# Side-chain swaps in a minibinder against class II hydrophobin 2

The target is class II hydrophobin 2 from Trichoderma asperellum: APITETESHSIASRGSFSCPGGLINSSPMCCSVNVLGLLALDCRNVGPDGCVGSSKPNCCTLGTAGQGLICNEM

The starting binder is a helical miniprotein of 80 residues: SKMKLIKKVFREHKDVLEKLSDKEIEDVVFIMEFIADNYSKEELKIIKKLLKEKAEENPKKKEVIELIIAFVEMLIAEMN

Backbone model:
């Protein structure tokens, strides 16, 4: 099954892309929808397989609920 | 209400709206409503700054982004 999470232990091995440090645009996420290039939707943390399906790498600033605010698509 | 603010922004920026397709207008409304529904005042201040940077990076969409910035500014003002 594609959800064999036993390999996703400590896994910071998300090496397919990186985001700048600091507070802005610093959180890597995979988002499958982007409205006007301005609002990313259907975002999740980058998993051990990187961004899968139609999702694409983004560097996001997180809101209070952990959602991406305005993201830079990589 | 957020629709009242959206209408106000559209009245004040008719020249920008006239350049947009129906699809782009729908997308702008969607973005404005989403922003109004999902973010705190502190997050809106961050979003405004991020949008200003995106406008400078994206001259093709700069006018559309500035429309959204104007809306976010009105949201912040209404929260105070």
């Amino acid at each position: 099954a594609p959800i064999t999470e036993t390999e996703s232990h400590s896994i910071a091995s998300r090496g397919s892309f990186s985001c700048p440090g600091g507070l802005i645009n610093s959180s890597p996420m995979c988002c499958s929808v982007n409205v006007l290039g301005l609002l990313a939707l259907d975002c999740r943390n980058v998993g051990p397989d990187g961004c899968v399906g139609s999702s694409k790498p983004n560097c996001c600033t997180l809101g209070t609920a952990g959602q991406g605010l305005i993201c830079n698509e990589m | 209400s957020k629709m009242k603010l959206i209408k106000k922004v559209f009245r004040e920026h008719k020249d920008v709206l006239e350049k947009l397709s129906d699809k782009e207008i729908e997308d702008v409304v969607f973005i404005m409503e989403f922003i109004a529904d999902n973010y705190s005042k502190e997050e809106l201040k961050i979003i405004k700054k991020l949008l200003k940077e995106k406008a400078e990076e994206n001259p093709k969409k700069k006018e559309v982004i500035e429309l959204i910035i104007a809306f976010v500014e009105m949201l912040i003002a209404e929260m105070n």

The target site is largely hydrophobic. Its strands supply V35, L38, L39, L41, L69, I70, C71 and N72, and its loops supply G22, L23, I24, L36, G37, T61, L62, A65, Q67 and G68.

All structures and binding outcomes here are computational estimates, and none has been measured. Each step modifies the incumbent, the best design so far. We begin with the starting binder, which has no reliably predicted position on the target.

## Step 1: E24K, F34H, I47V and L50H

Together, these swaps are predicted to be neutral. They reverse a charge, shorten one hydrophobic side chain and replace two others with histidine. The binder still finds no convincing placement, so there are no contacts to interpret, and the start remains the incumbent.

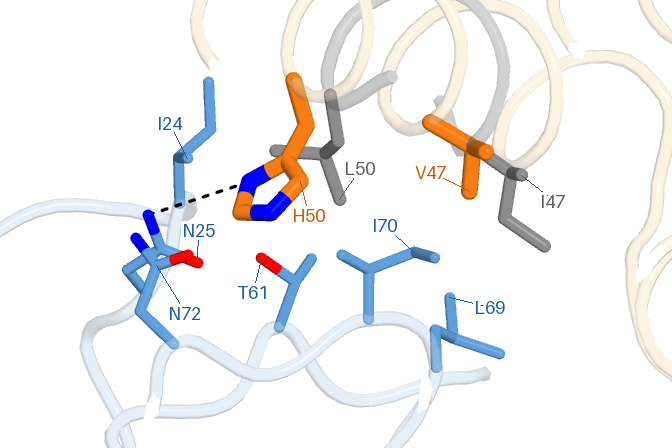
Binder swaps L50H and I47V near target I24, T61 and I70, with old side chains gray, new ones orange and target residues blue. Each close-up shows one of several predicted models, with close polar atoms joined by dashes; the description keeps to bonds found in a majority of the models.

## Step 2: K61Y

K61Y leaves the ranking about where it was. An aromatic ring in place of lysine on helix 5 does not resolve how the binder docks, and the swap is dropped.

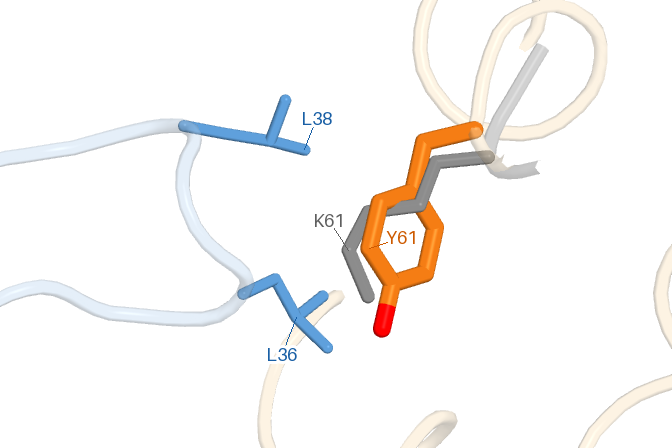
Binder swap K61Y beside target L36 and L38.

## Step 3: F34I, K54N and K61Y

This combination also ranks level with the start and is set aside. The binding mode remains uncertain, so we learn little about what these positions would prefer in a formed interface.

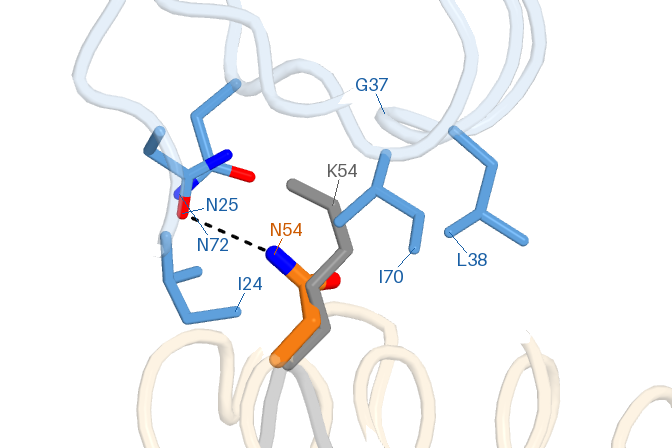
Binder swap K54N near target G37, L38 and N72, with the old binder superimposed on the new pose.

## Step 4: L50F

L50F slightly outperforms the start in silico and becomes the incumbent. A credible pose now appears, with binder F50 on helix 4 resting against target L23, I70 and C71. The ring offers more nonpolar surface than leucine, which may help settle the helix on this patch.

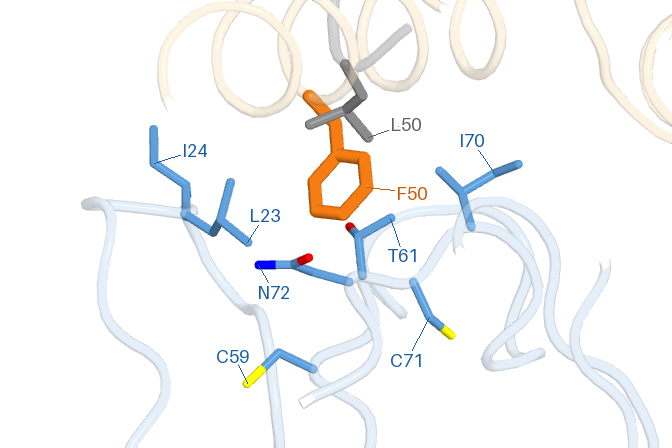
Binder swap L50F among target L23, I70 and C71.

## Step 5: I47A

The predicted effect of I47A is neutral. Binder I47 lies against target I70, which alanine hardly reaches. Elsewhere, binder F34 meets target Q67, and binder N38 and Y39 gain hydrogen bonds to target T64 and the I70 backbone, respectively. These gains may offset the lost packing. The incumbent stands.

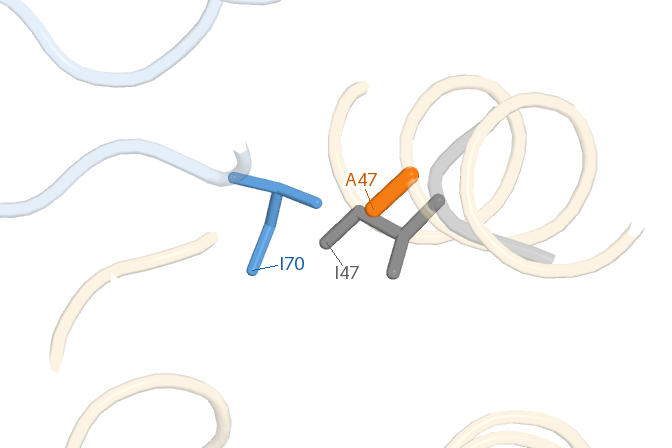
Binder swap I47A next to target I70.

## Step 6: L5H, I47A, E53Q and E57Q

With these swaps the design ranks slightly higher, and all four are kept. On helix 4, binder E53 only grazes target G22 and L23, whereas Q53 hydrogen-bonds to the backbone of target G22 and I24 and leans on I24. Unlike a carboxylate, an amide can donate hydrogen bonds as well as accept them, which plausibly suits an exposed loop backbone.

Binder Q57, like the glutamate before it, makes only glancing contact, and H5 has no consistent partner. Binder A47 again pulls back from target I70, while binder L51 gains contact with it. E53Q is an appealing explanation, but its contribution is not isolated.

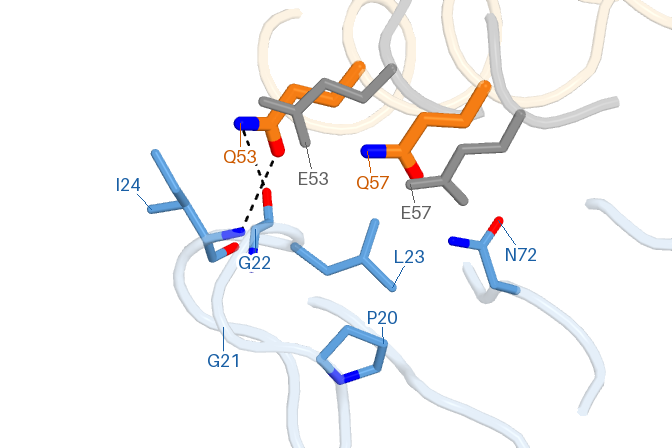
Binder swaps E53Q and E57Q near target G22, L23, I24 and N72.

## Step 7: K49I and V64I

The pair makes no appreciable difference in silico and is not retained. Binder I49 sits against target I24, which the lysine only brushes, while position 64 stays at the fringe of target L36 and L38. Meanwhile, binder F30 and F34 lose target L41, and binder K54 loses its hydrogen bond to the target C71 backbone. Gains and losses may cancel.

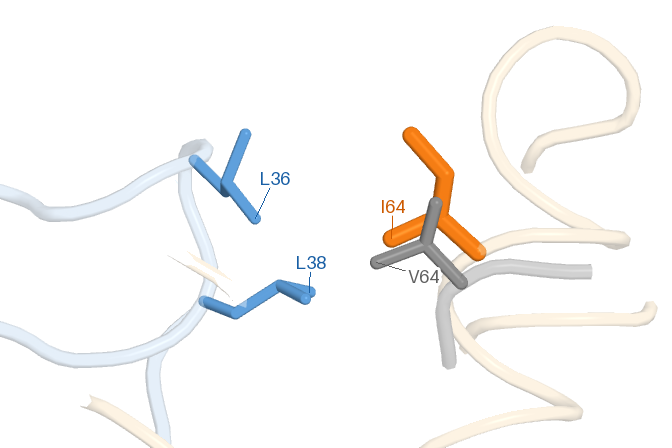
Binder swap V64I near target L36 and L38.

## Step 8: I6M, K8R and F50A

This variant is expected to be a stronger binder and takes over as incumbent. Binder F50 spans target T61, I70, C71 and N72, while alanine keeps only I70. Its neighbors, however, engage more fully: binder K54 meets target L23, and binder Q57 hydrogen-bonds to target N72 and the G22 backbone.

Removing the ring may let helix 4 seat differently, so bulk that helps in one background can be dispensable in another. M6 and R8 on helix 1 make no lasting target contact, but an indirect contribution cannot be excluded.

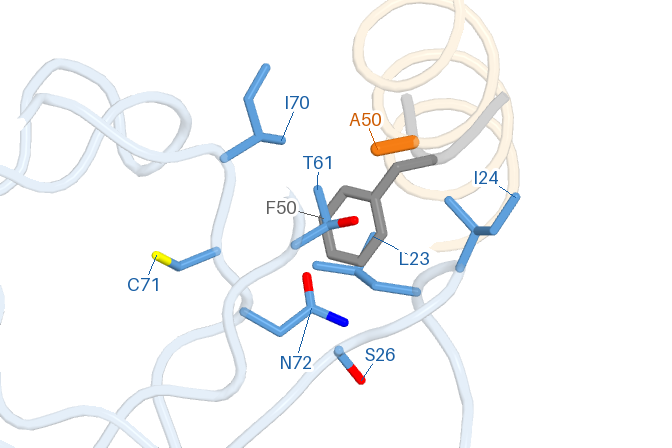
Binder swap F50A among target T61, I70, C71 and N72.

## Step 9: E43Q and E63D

E43Q with E63D is predicted to be neutral, so neither is carried forward. Binder position 43 trades packing against target L62 for a hydrogen bond to target T64, and position 63 stays out of the interface. Binder Y39 and I46 also lose target L62, while binder N38 and Y39 pick up target A65. Contacts seem to shift along the loop without net benefit.

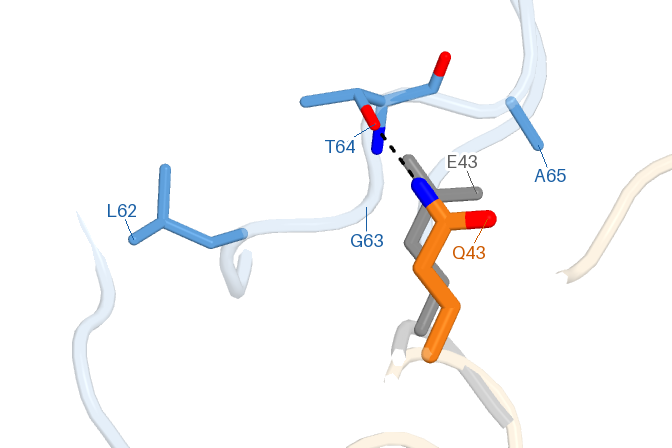
Binder swap E43Q along target L62, G63, T64 and A65.

## Step 10: F34H and Q57E

These swaps underperform the incumbent in silico and are discarded. On helix 3, binder F34 contacts target L39, L41 and G68. Histidine gives up L41 but adds target Q67 and a hydrogen bond to the G68 backbone. Binder E57 loses the glutamine's hydrogen bonds to target G22 and N72.

Either swap could be responsible: one puts a polar ring beside leucines, and the other removes a hydrogen-bond donor.

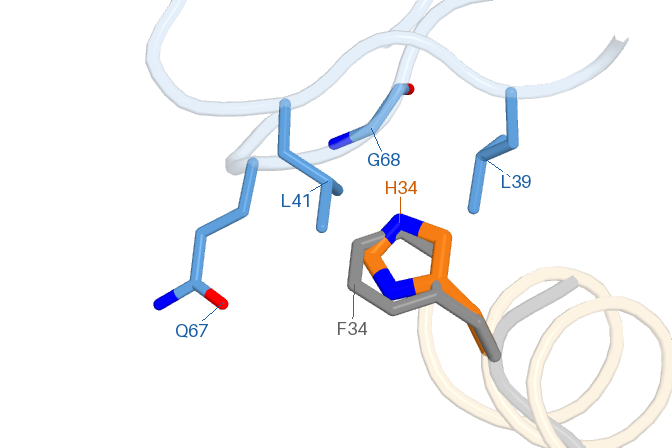
Binder swap F34H beside target L39, L41, Q67 and G68.

## Step 11: K49I and I76L

The combination is predicted to be beneficial, and both swaps join the incumbent. Binder K49 already lies against target I24, and isoleucine preserves that contact with an uncharged, branched side chain that may match it better. Position 76 on helix 5 has no persistent target contact before or after.

The contacts alone do not explain the gain. Since K49I was part of a neutral pair in step 7, the background or the accompanying swap probably matters.

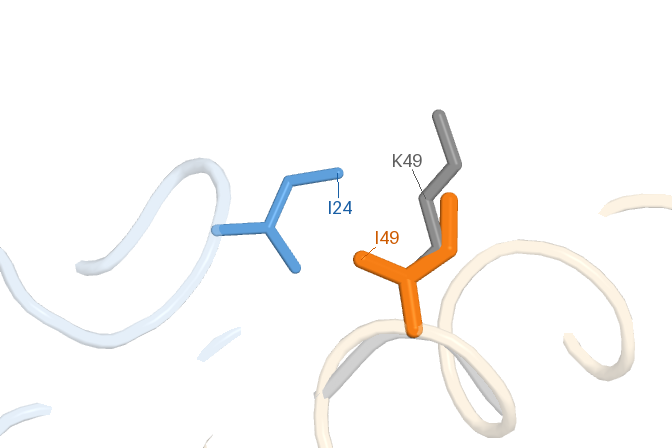
Binder swap K49I next to target I24.

## Step 12: D15N and E43Q

D15N with E43Q ranks about the same as the incumbent, which stays. Binder position 15 on helix 2 remains outside the interface. Binder Q43 gives up target L62, this time without a new hydrogen bond, while binder I46 gains target T61. The glutamate's contact appears replaceable.

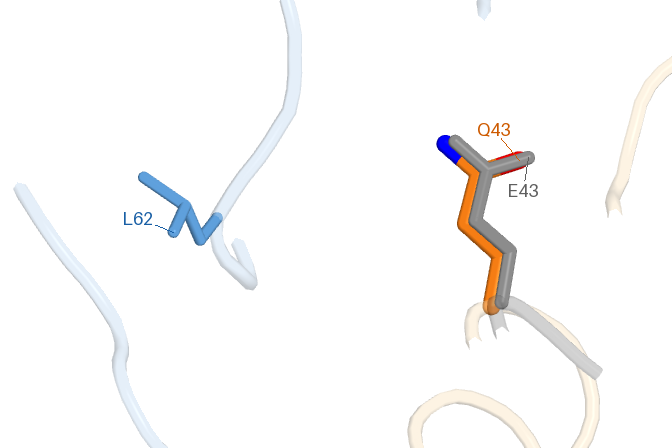
Binder swap E43Q near target L62.

## Step 13: E24M, D27M, K61F and I68Y

This set is expected to give a weaker binder and is rejected. On helix 3, binder M24 has less contact with target L36 than glutamate does, and M27 merely preserves the aspartate's contacts with target V35 and L36. On helix 5, F61 loses the lysine's hydrogen bond to the target L36 backbone and finds no replacement. Binder Y68 reaches target L38, but binder I65 loses it.

The missing hydrogen bond is a plausible cause, though the four swaps cannot be separated. Added hydrophobicity does not guarantee a better fit, even on a leucine-rich surface.

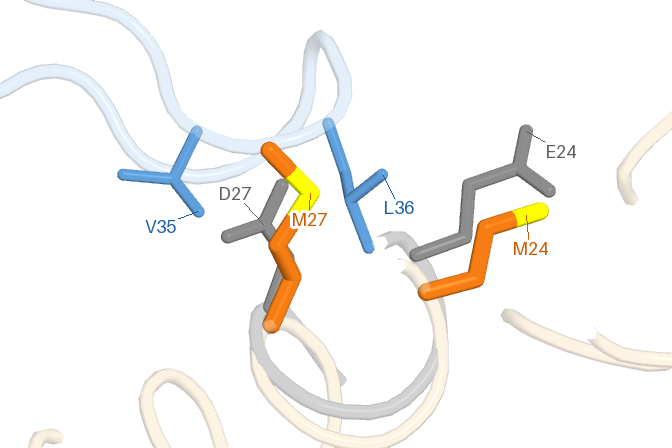
Binder swaps D27M and E24M beside target V35 and L36.

## Step 14: F34L and K61Q

F34L with K61Q ranks higher, and both are kept. Binder L34 retains the ring's contacts with target L39 and G68 and adds Q67. Binder Q61 preserves the hydrogen bond to the target L36 backbone without a charge. Elsewhere, binder F30 and Q53 lose packing against target L39 and I24, respectively.

A smaller nonpolar side chain may fit better at 34, and a neutral donor may be easier to bury at 61. Neither swap is tested alone.

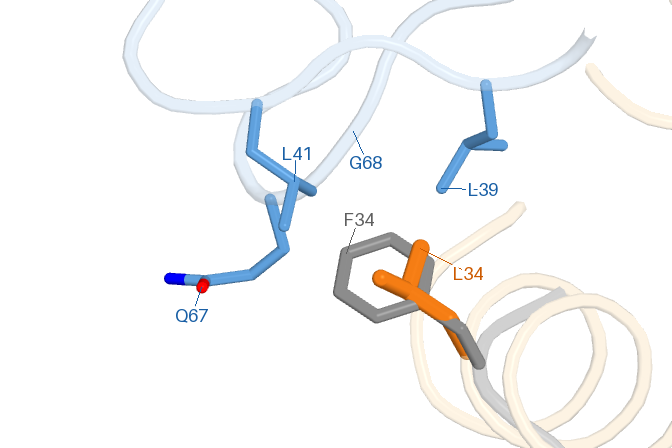
Binder swap F34L among target L39, L41, Q67 and G68.

## The resulting design

The design from step 14 is the best overall: SKMKHMKRVFREHKDVLEKLSDKEIEDVVFIMELIADNYSKEELKIAKIALKQKAEQNPKQKEVIELIIAFVEMLLAEMN

It carries L5H, I6M, K8R, F34L, I47A, K49I, L50A, E53Q, E57Q, K61Q and I76L. It far outperforms the start in silico, although its predicted interface is only moderately confident.

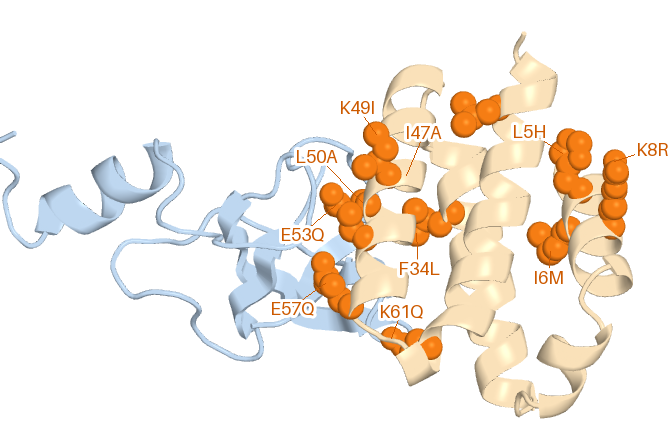
The whole final complex, with the target pale blue, the binder pale orange and side chains that differ from the start as orange spheres.

## What this target wants from a binder

The predictions favor nonpolar contact across the target's aliphatic surface. On helix 3, binder F30, I31 and L34 together cover target V35, L36, L38, L39 and L41, with binder D27 at the edge. Binder I49, L51 and I65 meet target I24, I70 and L38, respectively, while binder Y39, E43 and I46 gather at target L62.

They also favor side chains that can donate hydrogen bonds to exposed backbone. Binder Q53, Q57 and Q61 reach the backbone of target I24, G22 and L36, respectively. Binder K54 reaches that of target G37 and C71, and binder Y39 that of target G68. Binder K54 and Q57 also bond to target N72. With this network in place, alanine is enough at binder positions 47 and 50.

The changes to avoid, by these predictions, are a polar ring at 34 combined with an acid at 57, and broad hydrophobic substitution that removes the donor at 61. Because most swaps were made in groups, these preferences are firmer for the combinations than for any single residue.